# Reading a nanobody interface with an RHS repeat protein

The target is an RHS repeat-associated core domain-containing protein from Burkholderiales, possibly just one domain of it: TNPIRFPGQYRDEETGLHYNRNRYYDPQTGRFVSKDPIGLSGGINVYQYAPNPTLWIDPLGLSGTDVYRAMKTGSDGLPIAEPTARGLGARPGVDIPVDSNGMVHPDTGGISVAPESARNLPTHRRPENLGGTGKDCACLLNTADLPKSLRYVRDSAKHGTIQPSASMSLSDYQAALGSTRDKWIKQ

The starting binder is a 118-residue nanobody: QVQLQESGGGLVQAGGSLRLSCAASGTISNIRSMGWYRQAPGKEREFVATINRKGNTYYADSVKGRFTISRDNAKNTVYLQMNSLKPEDTAVYYCAVFLFTFSGDPYWGQGTQVTVSS

Predicted complex (target, then binder):
């Protein structure tokens, strides 16, 4: 089930959220900027209890959660696409199980991200200026920028994954992750 | 820390059945998935079956229709019912538990031998 709280809007996995017309593209950061109601303390109704959880649809068209992953970056400031704990990619059999046909499946794993704040990264991945011991910078992505083949799933206050949206080959999943490379913003 | 206790392996004749169990204990909140893998002598460990946290199951083609994975969430136990066993199913079977953590490392059982004689 989806996490309880206010923590934000959850997207329709099939179609993505309807964008608010107030959403603007910021060419200096390479990401969309929106007025996001995710920060509202709206913990009235929580989805965790639903027998068949459903996603909330944002009626204003705002979407996405800011997520952070500590990754090696190249000289262009973008994360290095590689299947490591420090890269934009999934370690087969570690981050996500791979079946005998080379396929990966939803809800079995994915690359780890910290929702909402880089301070939610574990100590060993959190940069020193945030009290951690990590050598890599935190990279920020808004989940509204994920391709349809990927989806974000939050499983706790400090942890979520970027997963395949449907069963696909491992290579397709890795390519989908790599296609997000230019959407991460080095913090 | 997760500890895995496997049971149910043994010797069985072709066409027979076995039921493997794997109980997880310790710090086991946030299980992503549980699964079974096997390794025959001289071969790489191979995927057999997995069950995700929503209960959806996935199987290797070689076992589909003969093996059934299930779980008991109250006991954090995963099962593998193996029917119509064949000599090529002979292997050490390993339980794997994946948690939602940044480390991502799965926990593995010690393995249980399954031997299918003709």
């Amino acid at each position: 089930t989806n996490p309880i709280r206010f923590p934000g809007q959850y997207r329709d996995e099939e179609t993505g959220l309807h964008y608010n017309r107030n959403r603007y593209y910021d060419p200096q950061t390479g990401r969309f900027v929106s007025k996001d109601p995710i920060g509202l303390s709206g913990g009235i109704n929580v989805y965790q209890y639903a027998p068949n959880p459903t996603l909330w649809i944002d009626p204003l068209g705002l979407s996405g959660t800011d997520v952070y992953r500590a990754m090696k970056t190249g000289s262009d400031g973008l994360p290095i696409a590689e299947p490591t704990a420090r890269g934009l990619g999934a370690r087969p059999g570690v981050d996500i199980p791979v079946d005998s046909n080379g396929m990966v499946h939803p809800d079995t794993g994915g690359i780890s991200v910290a929702p909402e704040s880089a301070r939610n990264l574990p100590t060993h991945r959190r940069p020193e200026n945030l009290g951690g011991t990590g050598k890599d910078c935190a990279c920020l992505l808004n989940t509204a920028d994920l391709p349809k083949s990927l989806r974000y799933v939050r499983d706790s206050a400090k942890h979520g994954t970027i997963q395949p949206s449907a069963s696909m080959s491992l290579s397709d999943y890795q390519a989908a992750l790599g296609s997000t490379r230019d959407k991460w913003i080095k913090q | 820390q997760v500890q895995l206790q496997e049971s149910g392996g043994g010797l069985v004749q072709a066409g027979g059945s076995l039921r493997l169990s794997c109980a997880a204990s310790g710090t086991i909140s946030n299980i992503r998935s549980m699964g079974w893998y096997r390794q025959a002598p001289g071969k790489e460990r191979e995927f057999v079956a997995t069950i995700n946290r929503k209960g959806n199951t996935y199987y290797a083609d070689s076992v589909k229709g003969r093996f059934t994975i299930s779980r008991d969430n109250a006991k954090n136990t995963v099962y593998l019912q193996m029917n119509s066993l064949k000599p090529e199913d002979t292997a050490v079977y390993y339980c794997a538990v994946f948690l939602f953590t940044f480390s991502g490392d799965p926990y593995w059982g010690q393995g249980t031998q399954v031997t299918v004689s003709s």

Residues are numbered sequentially along each chain, with no antibody numbering scheme. The site combines a long target loop, roughly R91 to G109, with strand residues such as S112, V113, A114 and H159 and a neighboring loop around P122. All three binder CDRs reach it, along with some framework.

Every structure and outcome here is computed rather than measured. Each design mutates the working design, the best so far, and is compared with it.

## The phenylalanines of CDR3

Binder F98 rests against target P97, and binder F100 against target D155, H159 and T161. True or false: F98→S + F100→L changes predicted binding very little. False; it deteriorates, and the binder is no longer reliably placed. Losing two rings plausibly removes useful surface, though neither mutation can be blamed individually.

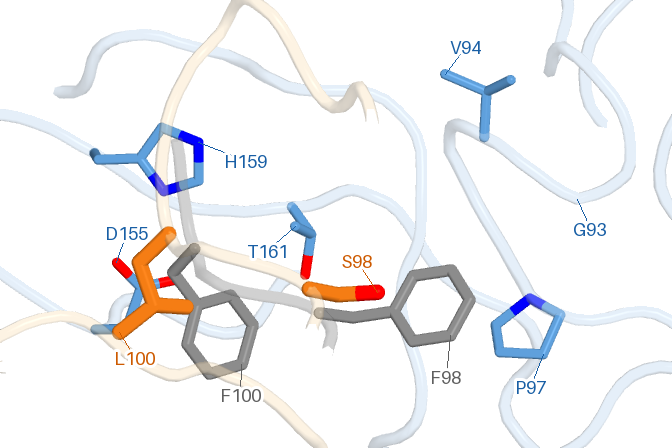
F98→S + F100→L near target P97, D155 and H159, with old side chains gray, new ones orange and target residues blue. Only one of the repeated predictions is pictured each time, with dashes for its possible hydrogen bonds; the text goes by what most predictions agree on, which may be fewer bonds.

Binder F102 nestles among target S112, V113, A114, L121, P122 and H159. How does F102→Y change affinity? The prediction falls sharply, with no dependable binding geometry. Tyrosine adds only a hydroxyl, so this largely nonpolar pocket may lack room or a partner for it.

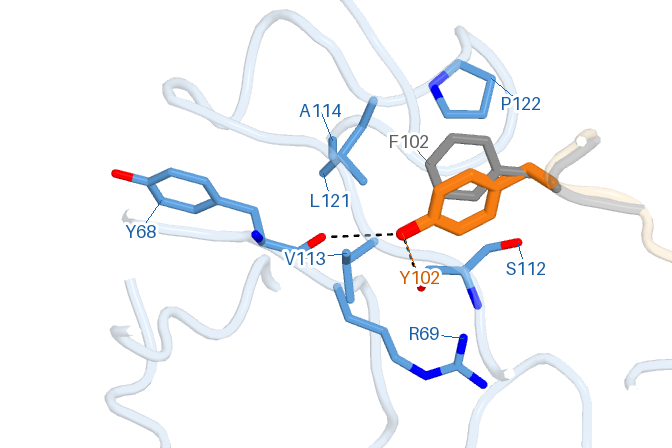
F102→Y with target S112, V113, A114, L121 and P122.

True or false: F102→V, in that same pocket, makes a weaker binder. True, it is predicted to be much weaker, and its placement is uncertain. Valine is hydrophobic, but probably too short to fill the space a ring occupies.

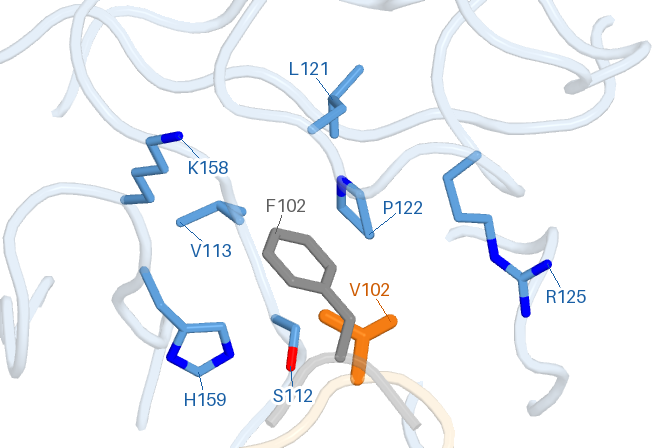
F102→V with target V113, L121, P122 and H159.

## CDR1 and CDR2 along the long loop

Binder Y58, in CDR2, leans on target H105. Does Y58→F leave binding much as it was? No, predicted binding deteriorates, and no clear arrangement emerges. The original contacts reveal no hydrogen bond from the hydroxyl, so they don't explain the loss.

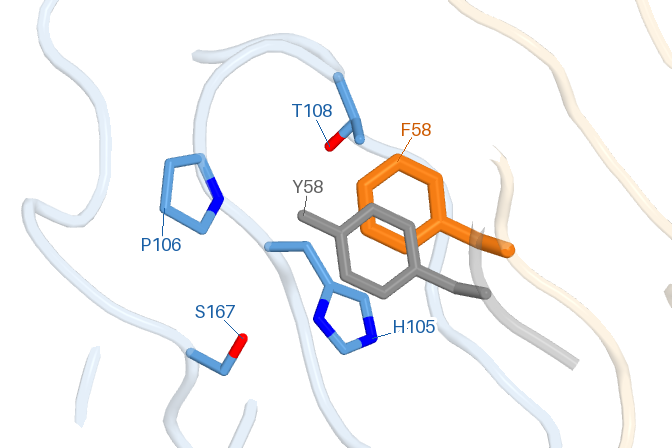
Y58→F beside target H105 and P106.

Binder R32, in CDR1, hydrogen-bonds to the backbone of target V94 and D95 and touches T108 and G109. Binder N52, in CDR2, bonds to the backbone of target P106 and touches D107. What does R32→K + N52→M do to affinity? It is predicted to lower it, leaving the complex poorly defined. Both mutations alter backbone-binding groups, and either could be responsible.

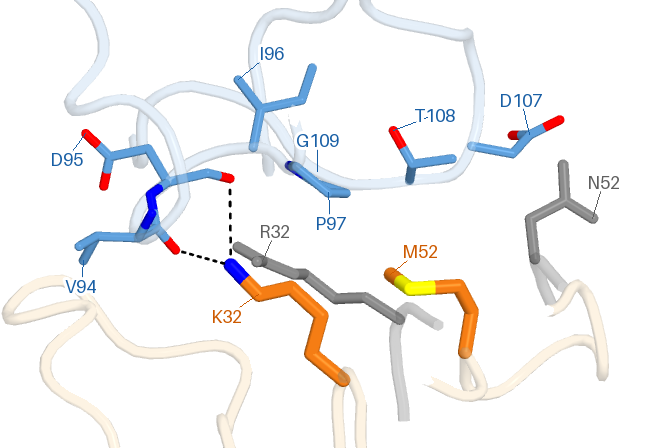
R32→K + N52→M near target V94, D95, D107 and T108.

True or false: Y58→V, which removes the ring beside target H105, weakens the binder. False; predicted binding barely shifts, and the working design keeps tyrosine. Valine still touches H105. Nearby, binder N52 switches its backbone partner from target P106 to D107, binder D61 gains a backbone hydrogen bond with target S100, and binder K54 sits less closely against target D107 and R151. A ring seems dispensable at 58, which leaves the phenylalanine result unexplained.

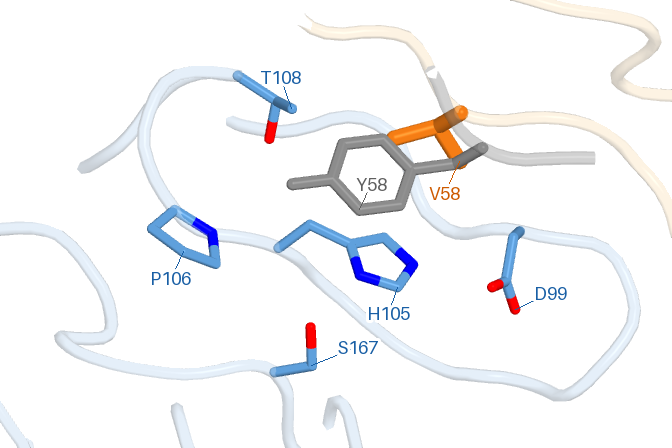
Y58→V with target D99, H105 and P106.

## CDR3 from 102 to 106

Binder S103 makes a backbone hydrogen bond with target R91. True or false: S103→D has little effect. False; predicted binding improves greatly, and this becomes the working design. In place of the R91 bond, aspartate lies against target H124, hydrogen-bonds to it and forms a salt bridge with R125. A carboxylate likely suits this basic patch far better than a short, neutral serine.

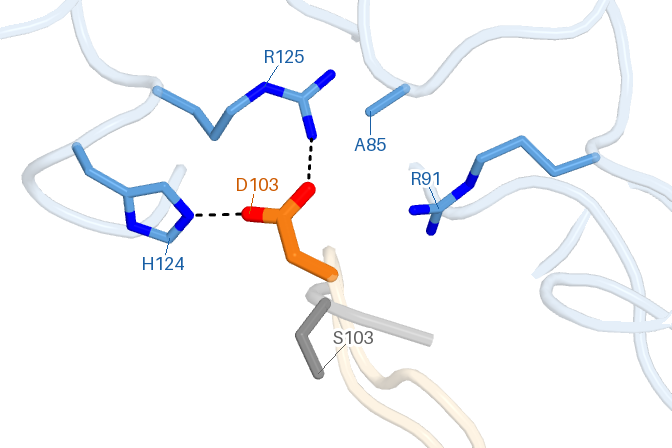
S103→D among target R91, H124 and R125.

Binder F102 still occupies the pocket between target V113 and P122. How does F102→H change affinity? The modelled affinity drops steeply. Histidine keeps most of the same neighbors and hydrogen-bonds to the backbone of target K158, but loses L121. The new bond apparently cannot pay for burying a smaller, more polar ring.

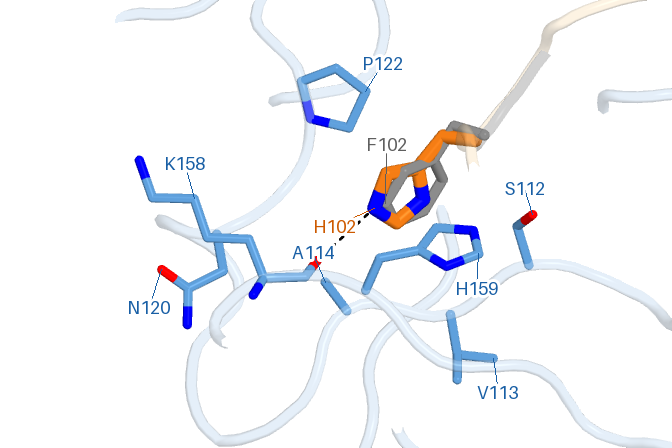
F102→H with target V113, P122, K158 and H159.

Binder P106, toward the end of CDR3, sits against target V94. Does P106→D make a weaker binder? Yes, far weaker in the prediction, with no settled position on the target. Aspartate puts charge beside a nonpolar side chain and gives up proline's backbone rigidity, and both may matter.

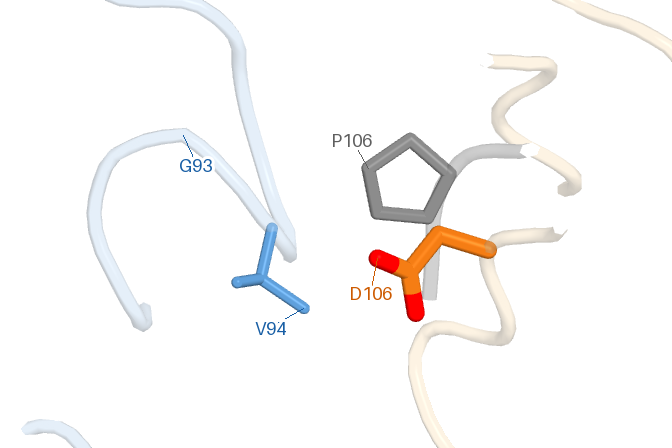
P106→D beside target G93 and V94.

## The D107 and H159 sides of the site

Binder N52 touches target D107 and bonds to the backbone of target P106. True or false: N52→S changes binding very little. False; it is predicted to improve, and serine joins D103 in the working design. The D107 contact stays while the hydrogen bond disappears, so that bond seems expendable. A small polar residue may simply fit better, though the contacts don't establish why.

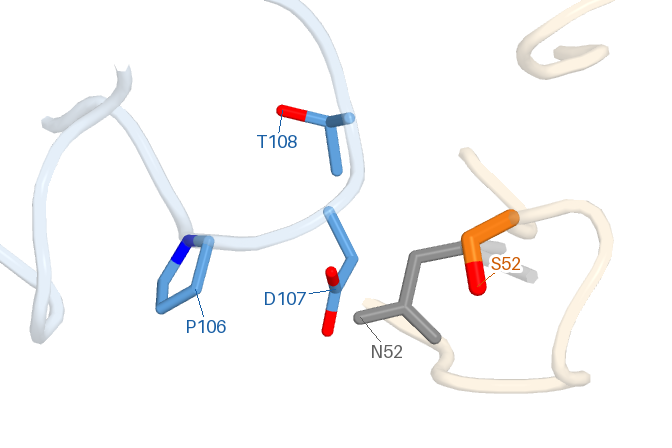
N52→S with target P106, D107 and T108.

Binder F100 now lies against target D155 and H159, next to F102 in its pocket. How does F100→L + F102→N change affinity? It is expected to lower it greatly. Leucine retains only target D155, and asparagine only P122 and H159, although binder K54 gains a backbone hydrogen bond with target D107. The emptier pocket is a likely cause, but the two effects aren't separated.

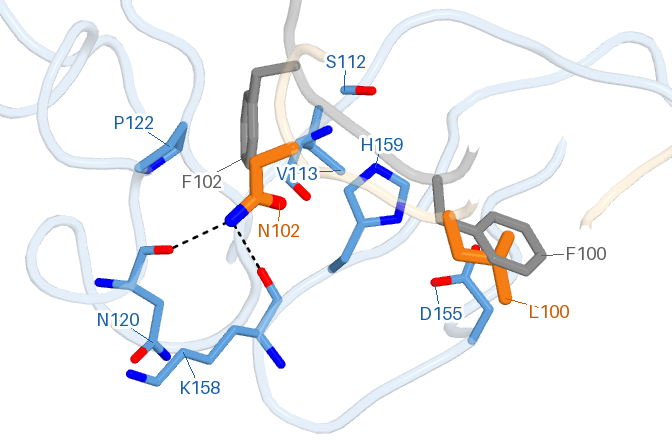
F100→L + F102→N near target P122, D155 and H159.

Binder N56, in CDR2, has no consistent contact with the target. True or false: N56→T weakens binding. True, according to the prediction. Threonine makes no lasting contact either, so the contacts offer no explanation; an effect on loop shape is one possibility.

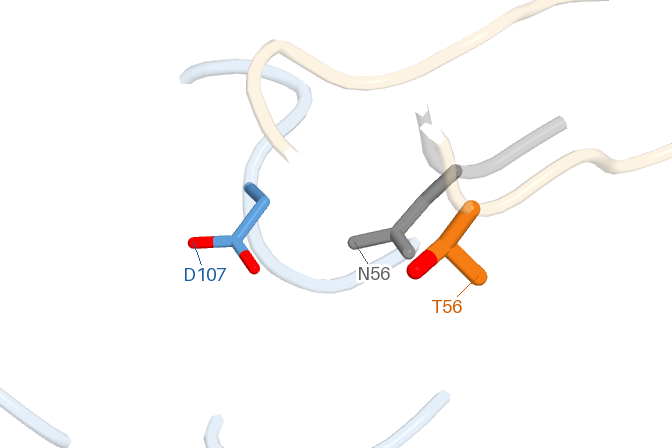
N56→T with target D107.

## Along the target's V94 loop and the pocket beside it

Binder P106 is still paired with target V94. Is binding largely unchanged by P106→L? No, the computed binding gets worse. Leucine leaves V94 and only grazes target G93. Binder D105 loses a salt bridge to target R91, while binder D103 picks up a backbone hydrogen bond with that arginine. Since both aspartate and leucine fare worse, proline may be holding CDR3 in a useful shape.

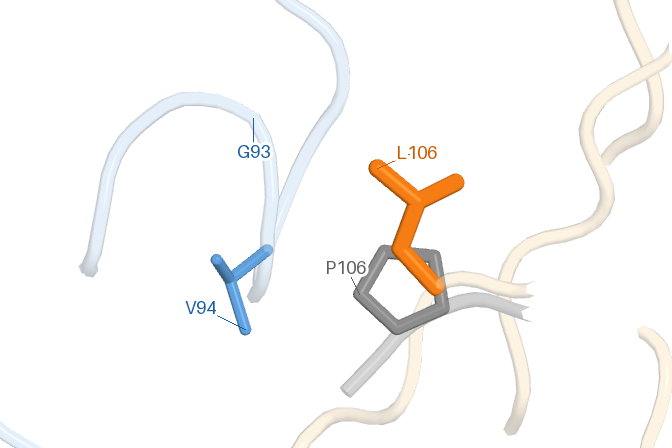
P106→L beside target G93 and V94.

What happens to affinity when F102→Q replaces the ring between target V113, L121 and P122? It is predicted to fall a long way. Glutamine lies against target R69, S112 and R125, bonds to the backbone of A70 and A85, and uses its own backbone to reach R91 and S112. Binder S52, K54 and F100 also gain hydrogen bonds, but D103 loses its salt bridge with target R125. Extra polar contacts seem a poor trade for that bridge and a filled pocket.

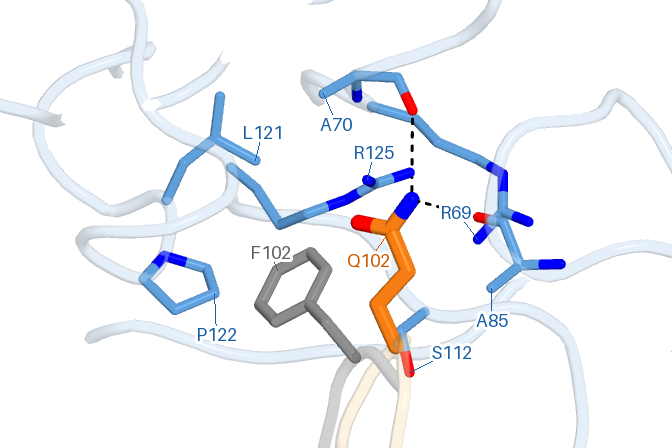
F102→Q with target R69, A70, A85, S112 and R125.

Binder F100 and F102 both touch target H159. True or false: F100→Y + F102→V makes a weaker binder. True; predicted binding is much weaker, and the docking is unreliable. F102→V alone was already very costly in the starting design, so this says little about tyrosine at 100.

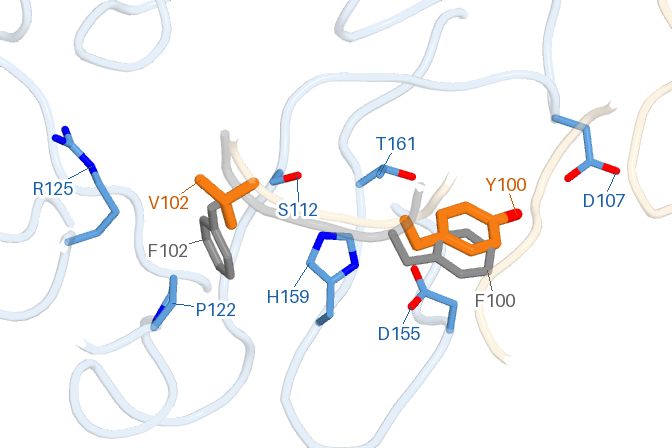
F100→Y + F102→V near target P122, D155 and H159.

In the working design, binder R32 bonds to the backbone of target D95 and touches T108 and G109, while binder F98 covers target G93, V94 and P97. True or false: R32→S + F98→Y changes binding very little. False; predicted binding improves, and both mutations are kept. Serine hydrogen-bonds to the backbone of target T108. Tyrosine bonds to the backbone of target G93 and extends its reach to D95 and I96. The shorter residue may make room for the longer ring, but neither earns the credit alone.

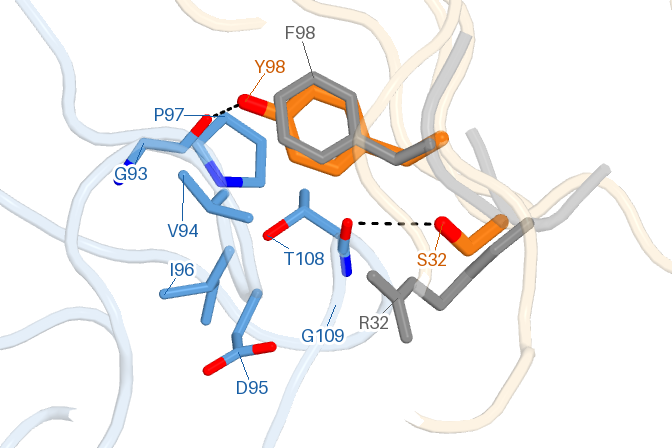
R32→S + F98→Y along target G93 to P97 and T108.

## What this target wants

The best design carries R32→S + N52→S + F98→Y + S103→D. Its interface is modelled with confidence, and its predicted binding is far better than the starting binder's: QVQLQESGGGLVQAGGSLRLSCAASGTISNISSMGWYRQAPGKEREFVATISRKGNTYYADSVKGRFTISRDNAKNTVYLQMNSLKPEDTAVYYCAVYLFTFDGDPYWGQGTQVTVSS

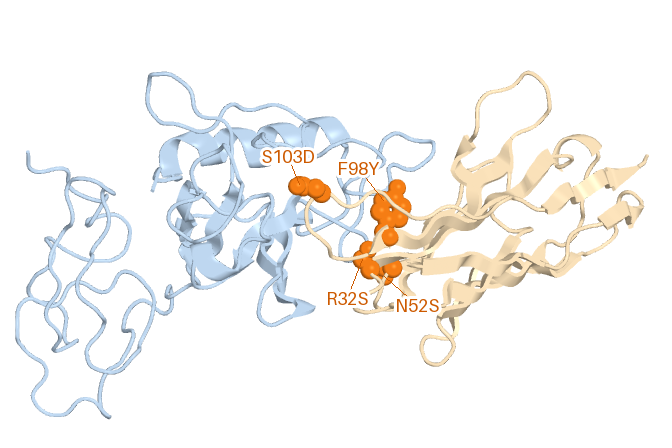
The whole final complex, with the target pale blue, the binder pale orange and the side chains that differ from the start as orange spheres.

The predictions favor an interface built around CDR3. They want phenylalanine at binder 102, filling the pocket lined by target V113, A114, L121 and P122, and aspartate at 103, facing target H124 and R125. Proline is preferred at binder 106, against target V94. Phenylalanine at binder 100 is worth keeping, though it was never changed alone.

Along the target's long loop, they favor a small serine at binder 52 and the pairing of serine at 32 with tyrosine at 98, which both hydrogen-bond to exposed backbone. Binder 58 accepts tyrosine or valine. Salt bridges from binder K54 to target D107 and binder D105 to target R91 are present in the final model, but neither residue was mutated.

The predictions disfavor smaller or more polar residues at binder 102, even those that add hydrogen bonds, as well as aspartate or leucine at 106. They also warn against two mild-looking swaps, Y58→F and N56→T.